The binder covers a surface of strands and loops on the Ubiquitin 3 binding protein But2 C-terminal domain-containing protein. Aromatic rings, prolines and a leucine make much of this surface hydrophobic, while nearby polar side chains and loop backbone offer hydrogen bonds.

The target sequence, possibly a single domain of the protein: MYLKSLLLTTSLLAGAASALPTAQDLSARALCTPQDHSGFTVRINSTDDLNDKIVSISGDVVGVDLPTTDSVIWPYSDGKKIFMPGPGYKYLIPGYLYSTTTEVTACGKQLKFSKDLPTTGVAETDVFTTSCDLQGTFYLAVEYDWSWKACPRVGGDGWTIHRDATREGCRDVKLKMIYGPPV

The starting design, a 93-residue helical minibinder: MAAGLTPAERRAAREEYFEEKLILFLAMLERADAKHARRLGRKPRRFTPKARKAIRQFKEAYEELLDSDDFEEALEEAMEELFEDFVEELEAE

This is the structural model for those sequences.
């Protein structure tokens, strides 16, 4: 745990320079150091009408345009975990990728937050990373892959957030991280 | 119950508990400042001198309580007290 050593002004930690291919090395690695222990909100980044919608939560359902919402999500990161404070700041609510089986399904893996991890299916918690573009915008990623899907919510209105979903109607999105409180 | 933890195992468990509480404490401080900043029409701040003081005091409390019999309760009480002091300082702005 590195909590004790870097509470103030997380510096950009420049990575070592690697081979210098021109177009293939588009990552701004010196700008991609996540700000652990700082809260961030999430907005959809896409080329369609979902762009810039703020991600919210209702129960354990994370998405946009949900018919009801408990709040905008405002997660914190530590290493490869993301979480939100629970009521009264008594515990952390983990974020995770959920799938009902170990087999690949059309729904892929769904982004969720809940106090207790599910006892059936698969929940992956230590997989969240940060990637960034050439402009220095941060994106929530899984093992450094920033490709997500926004899928029509099953059984209702709105969209839910998934990895590797192949279901019809799902759209390619990124999850833009905006450090600081909700506006 | 079978034999308890060794002193080293207990210390490690307490460190893990503290690390979770420290993350929660940081969230509490940031959210309190954001609420106060909204009321005043100023930008939210992180790691201000007052926040850094509260964080330092919480770490000091952890070190003082580490070997106590009531570690978890005492640490949570310290966390709440330090948070209340921070809020009072914010409201004095």
């Amino acid at each position: 745990m590195y909590l004790k050593s870097l509470l103030l002004t997380t510096s950009l930690l420049a990575g070592a320079a690697s081979a210098l291919p021109t177009a293939q090395d588009l990552s701004a690695r010196a700008l991609c150091t996540p700000q652990d222990h700082s809260g961030f909100t999430v907005r959809i980044n896409s080329t369609d009408d979902l762009n810039d919608k703020i991600v919210s939560i209702s129960g354990d359902v994370v998405g946009v345009d949900l018919p009801t919402t408990d709040s905008v999500i405002w997660p914190y990161s530590d290493g490869k975990k993301i979480f939100m404070p629970g009521p009264g700041y008594k515990y952390l609510i983990p974020g995770y990728l959920y799938s009902t089986t170990t087999e690949v399904t059309a729904c892929g893996k769904q982004l969720k937050f809940s106090k207790d991890l599910p006892t059936t299916g698969v929940a992956e918690t230590d997989v969240f990373t940060t990637s960034c573009d050439l402009q220095g915008t941060f994106y929530l990623a899984v093992e450094y892959d920033w490709s997500w899907k926004a899928c029509p919510r099953v059984g209702g209105d709105g969209w839910t957030i998934h990895r590797d979903a192949t279901r019809e109607g799902c759209r390619d999105v990124k999850l833009k991280m905006i450090y600081g409180p909700p506006v | 119950m079978a034999a308890g933890l060794t002193p080293a195992e207990r210390r490690a468990a307490r460190e893990e508990y503290f690390e979770e509480k420290l993350i929660l404490f940081l969230a509490m401080l940031e959210r309190a400042d954001a609420k106060h900043a909204r009321r005043l029409g100023r930008k939210p701040r992180r790691f201000t001198p007052k926040a850094r003081k509260a964080i330092r005091q919480f770490k000091e409390a952890y070190e003082e309580l580490l070997d106590s019999d009531d570690f978890e309760e005492a640490l949570e009480e310290a966390m709440e007290e330090l948070f209340e002091d921070f809020v009072e300082e914010l409201e004095a702005e």

All structures and outcomes here come from computer prediction, and none is measured in an assay.

The binder's first helix makes most of the contacts, laying Ile23, Leu24, Ala27 and Arg31 across the target's Trp74, Tyr76, Pro85, Tyr89 and Leu92. The loop after it contributes Pro44 and Arg46. Every substitution is in the binder, and each variant is compared with the reference, the best design so far.

For the Phe18Leu variant, binding to the target is predicted to deteriorate sharply. Phe18, in the first helix, has no lasting contact with the target, yet with leucine the binder cannot be placed reliably. Contacts do not explain this, though the ring may support the binder's own fold. The starting design remains the reference.

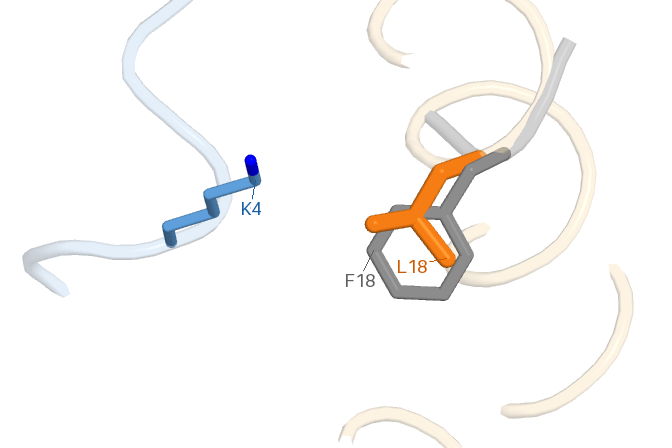
Phe18Leu with the target's Lys4, showing the old side chain in gray, the new one in orange and the target residue in blue. Dashes in these pictures mark polar contacts in a single prediction; the text follows the consensus of the predictions, so the two can differ.

Should Leu26Thr be adopted, the target is expected to be held more tightly. Leucine at this first-helix position rests against the target's His37, and threonine touches both His37 and Tyr76. The binder's Leu22, Ile23 and Ala27 also gain contacts, although its Lys21 loses a hydrogen bond. In this background, the smaller side chain may let the helix settle closer. Thr26 is carried forward.

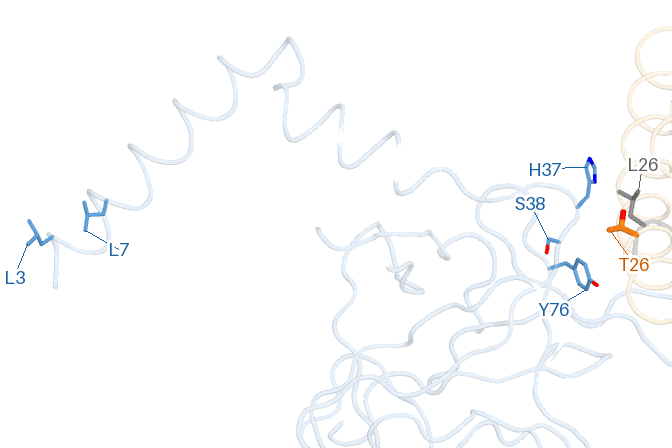
Leu26Thr with target residues including His37, Ser38 and Tyr76.

With Pro44Phe and Ile55Leu, the binder is expected to bind about as tightly. In the loop, phenylalanine keeps proline's contact with the target's Pro181 and adds Gly180, while position 55, in the second helix, stays out of the interface. Gains and losses elsewhere may cancel, and neither substitution is kept.

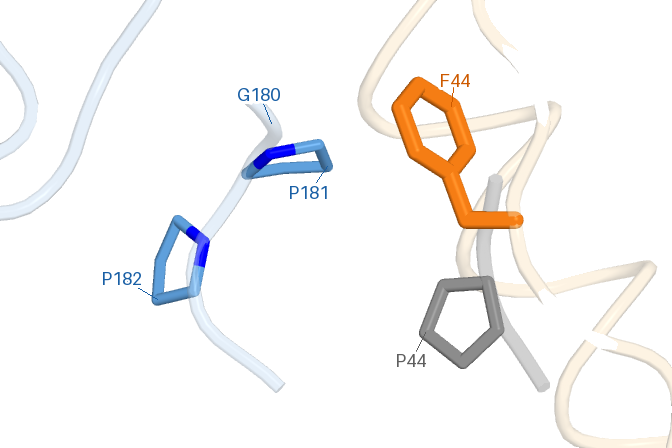
Pro44Phe with the target's Gly180, Pro181 and Pro182.

For the Leu24Lys and Met28Gln variant, predicted binding deteriorates greatly, and no dependable complex emerges. In the reference, Leu24 sits among the target's Pro85, Tyr89, Tyr91 and Leu92, and the binder's Met28 leans on the same Tyr89. Burying a charge in so hydrophobic a patch is probably costly, but the two substitutions cannot be judged separately. Both are dropped.

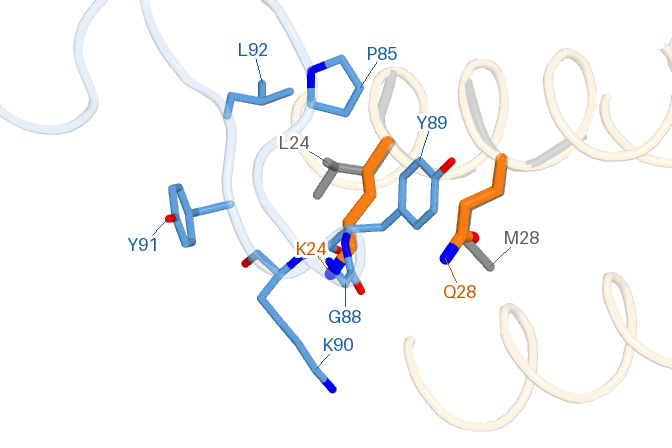
Leu24Lys and Met28Gln with target residues including Pro85, Tyr89, Tyr91 and Leu92.

Should Met28Arg and Arg46Tyr be adopted, the prediction is that the target will be held more tightly. Arg28 lies against the target's Tyr89, as methionine does. In the loop, Tyr46 preserves arginine's hydrogen bond to the target's Gln35 and its packing against Tyr179 and Gly180, adding a bond to Ser38 and close contact with Gln35 and Ser38. Either substitution could supply the gain, and both enter the reference.

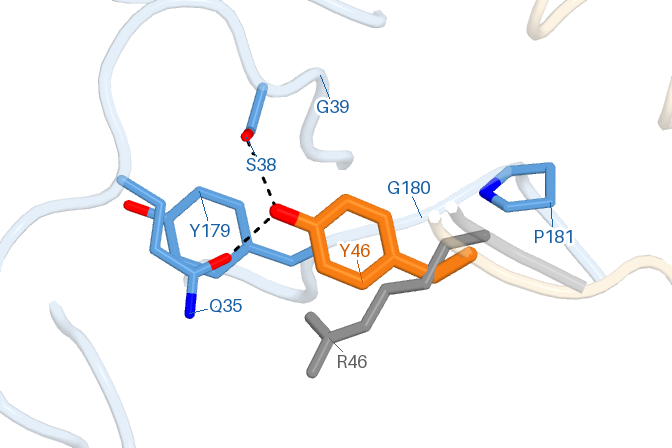
Arg46Tyr with target residues including Gln35, Ser38, Tyr179 and Gly180.

With Glu20Met and Ile23Ser, the binder is expected to bind far less tightly, and its position on the target becomes uncertain. In the reference, both first-helix residues touch the target's Leu92, and the isoleucine also reaches the target's His37, Tyr76 and Asp78. Serine is probably too small and polar to fill that space, though Glu20Met may share the blame. The reference stands.

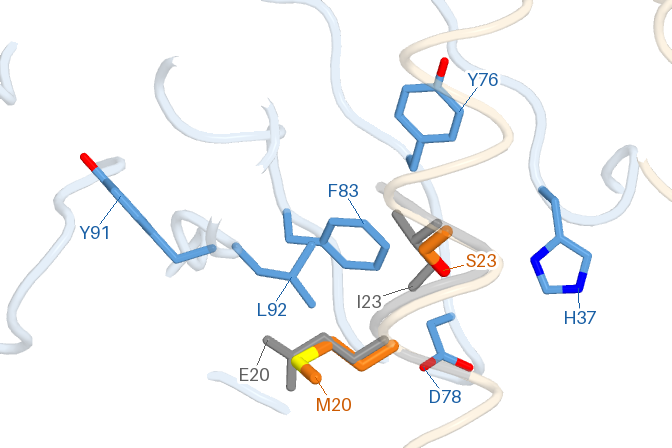
Glu20Met and Ile23Ser with target residues including His37, Tyr76, Asp78 and Leu92.

For the Glu19Asp and Arg38Tyr variant, computed binding deteriorates. Glu19 lies near the target's similarly charged Asp78, whereas the shorter aspartate makes no consistent contact. Farther along the helix, Tyr38 keeps arginine's hydrogen bond to the backbone of the target's Pro182. The binder's Arg31, however, loses its bond to the backbone of the target's Trp74, which may outweigh any relief from repulsion. Neither substitution is retained.

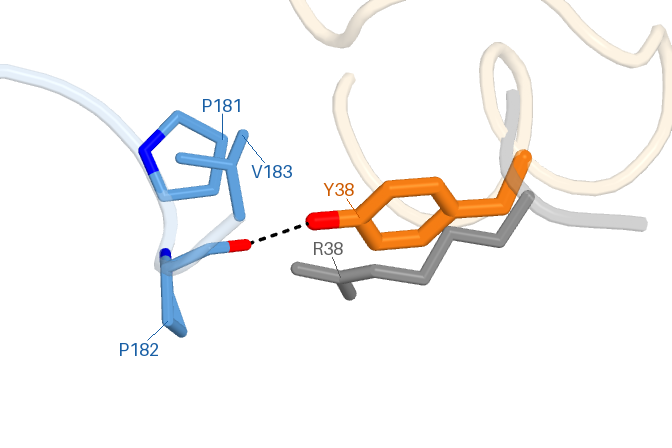
Arg38Tyr with the target's Pro181, Pro182 and Val183.

Should Arg28Leu be adopted, the target is predicted to be held much more weakly. Leucine still touches the target's Tyr89, but the binder's Arg31 now hydrogen-bonds to that tyrosine and gives up both its bond to the target's Trp74 backbone and its contact with Pro85. A long, flexible side chain at position 28 may suit the ring better and leave Arg31 undisturbed. Arg28 stays.

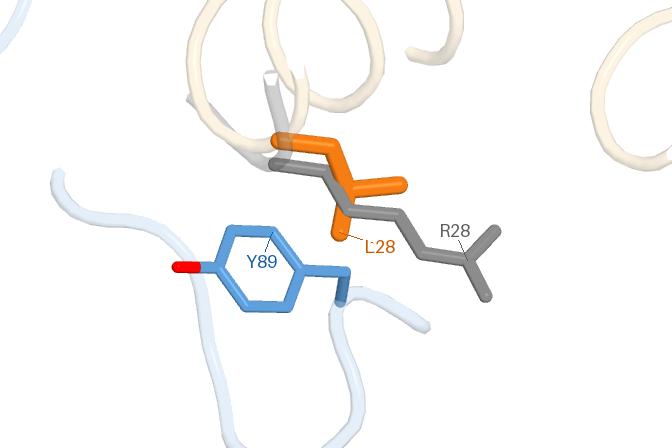
Arg28Leu with the target's Tyr89.

With Ala27Gly and Arg38Phe, the binder is expected to bind much less tightly, with no trustworthy bound arrangement. Glycine removes the methyl group that fits against the target's Tyr76 and Pro85, and it tends to destabilize helices. Phenylalanine's side chain cannot hydrogen-bond to the target's Pro182 backbone as arginine's can. Either loss could matter, and the reference is unchanged.

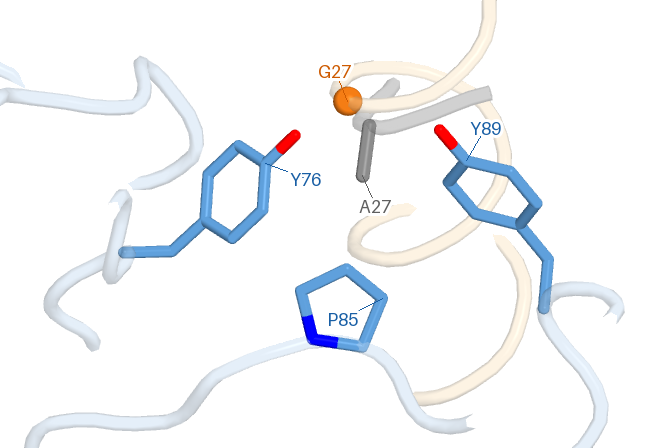
Ala27Gly with the target's Tyr76, Pro85 and Tyr89.

For the Arg31Gln variant, modelled binding deteriorates. Arginine stretches across the target's Trp74, Pro85 and Tyr89 and bonds to the Trp74 backbone, whereas glutamine keeps only the packing against Trp74. The binder also shifts, and its Leu22, Pro44 and Tyr46 lose contacts. Arginine's reach appears to help anchor the helix, and it is retained.

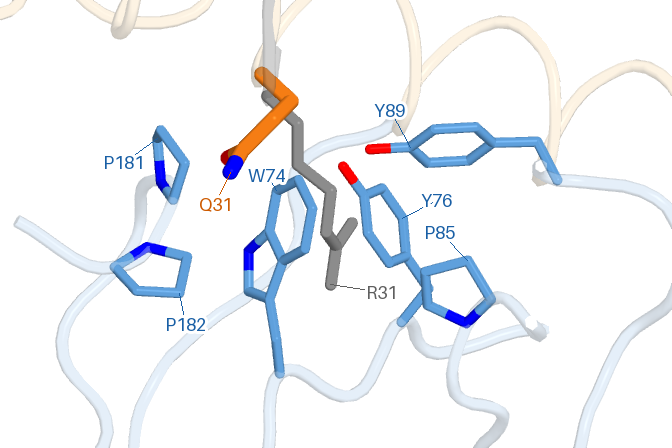
Arg31Gln with target residues including Trp74, Pro85 and Tyr89.

Should Tyr46His and Phe47Tyr be adopted, the target is expected to be held more tightly. His46 keeps the hydrogen bond to the target's Ser38 and the packing against Tyr179 and Gly180, but lets go of Gln35. The binder's Phe47 only grazes the target's Ser38, whereas tyrosine, with its added hydroxyl, bonds to the target's His37 backbone. The pair seems to suit this polar loop, and both are carried forward.

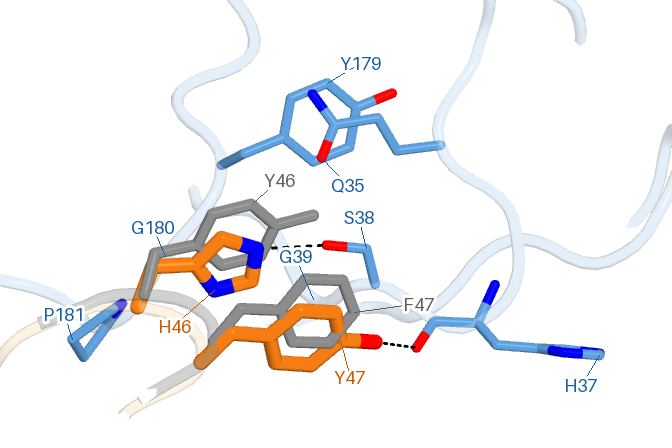
Tyr46His and Phe47Tyr with target residues including His37, Ser38, Tyr179 and Gly180.

With Ala27Val and His46Arg, the binder is expected to bind far less tightly. Valine touches the target's Tyr76 and Pro85 just as alanine does, but the binder's Ile23 loses contact with that tyrosine, suggesting crowding. Arginine bonds to the target's Gln35 and Ser38 yet leaves Tyr179 and Gly180. New hydrogen bonds thus do not guarantee a better design, and neither substitution is kept.

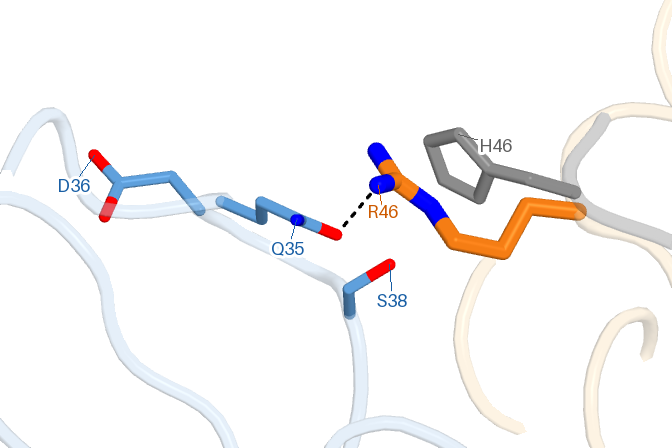
His46Arg with the target's Gln35, Asp36 and Ser38.

For the His46Tyr variant, binding is predicted to deteriorate. Tyrosine still lies against the target's Tyr179 and Gly180, but now touches Ser38 without the hydrogen bond that histidine makes. This single substitution shows that histidine is preferred alongside the binder's Tyr47, perhaps because the smaller ring aligns better there. His46 stays.

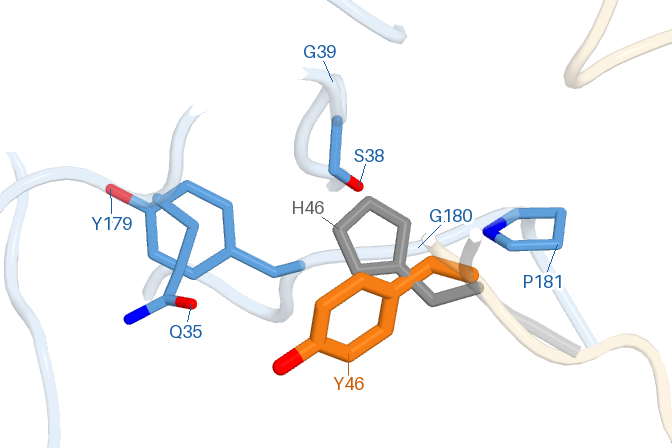
His46Tyr with target residues including Ser38, Tyr179 and Gly180.

Should Thr26Leu and Met79Ala be adopted, the target is predicted to be held about equally tightly. Thr26 now touches only the target's Tyr76, and leucine adds His37, while position 79, in the third helix, has no regular contact either way. The binder's Glu30 gains hydrogen bonds as its Glu19 and Ile23 lose touch with the target's His37. Threonine's earlier advantage may depend on context or be masked by Met79Ala. The reference stands.

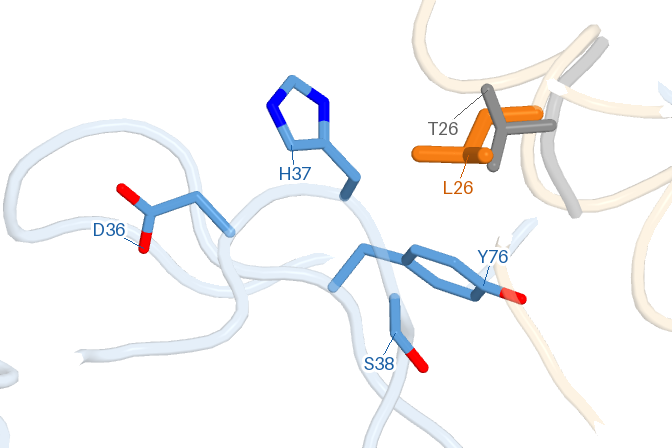
Thr26Leu with the target's Asp36, His37, Ser38 and Tyr76.

With Glu30Val and Arg31Asn, the binder is expected to bind much less tightly. Valine keeps glutamate's contact with the target's Trp74 and adds Pro181, but cannot hydrogen-bond to Tyr76. Asparagine bonds to the target's Tyr89, yet misses Pro85 and the Trp74 backbone. Losing these polar anchors of the first helix probably explains the decline, and both substitutions are discarded.

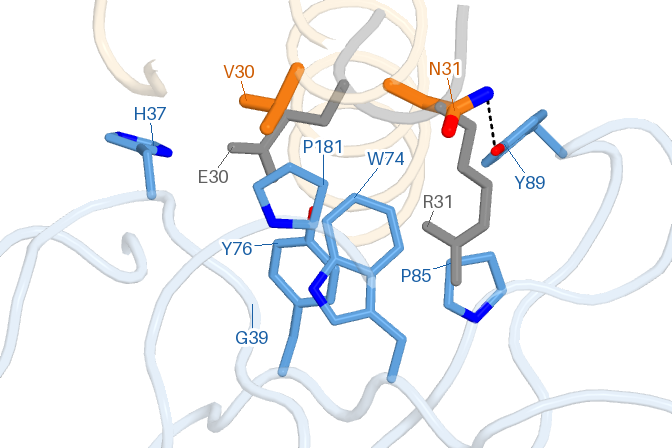
Glu30Val and Arg31Asn with target residues including Trp74, Tyr76, Pro85 and Tyr89.

The best design overall carries Leu26Thr, Met28Arg, Arg46His and Phe47Tyr. It is predicted to bind far better than the starting design, with a confidently modelled interface.

Its sequence: MAAGLTPAERRAAREEYFEEKLILFTARLERADAKHARRLGRKPRHYTPKARKAIRQFKEAYEELLDSDDFEEALEEAMEELFEDFVEELEAE

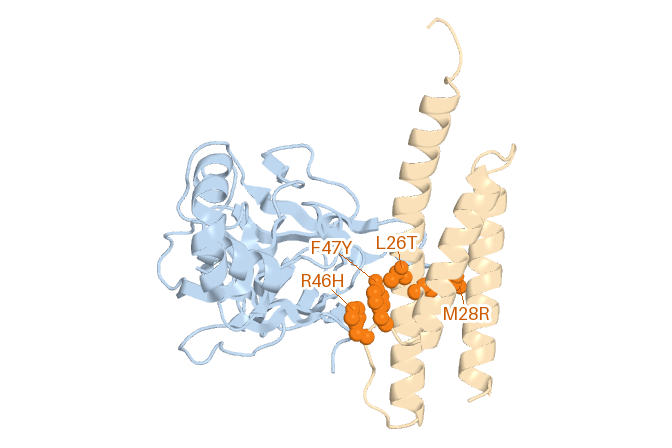
The final complex, with the target in pale blue, the binder in pale orange and the side chains that differ from the start as orange spheres.

The predictions favor a first helix that presents hydrophobic Ile23 and Leu24, with small Ala27, to the target's Tyr76, Pro85, Tyr89 and Leu92, although these binder positions are tested only in paired substitutions. Single substitutions support long arginine side chains at binder positions 28 and 31, the first against the target's Tyr89 and the second reaching its Trp74 backbone. The binder's Glu30 and Arg38 add hydrogen bonds, and threonine suits position 26, though leucine can be tolerated. In the binder's loop, His46 with Tyr47 is favored for bonding to the target's Ser38 and His37 backbone.

The predictions disfavor variants that put polar residues at binder positions 23 and 24, glycine or valine at 27, leucine at 28 or a shorter side chain at 31. They also favor keeping the binder's Phe18, even though it makes no lasting contact with the target.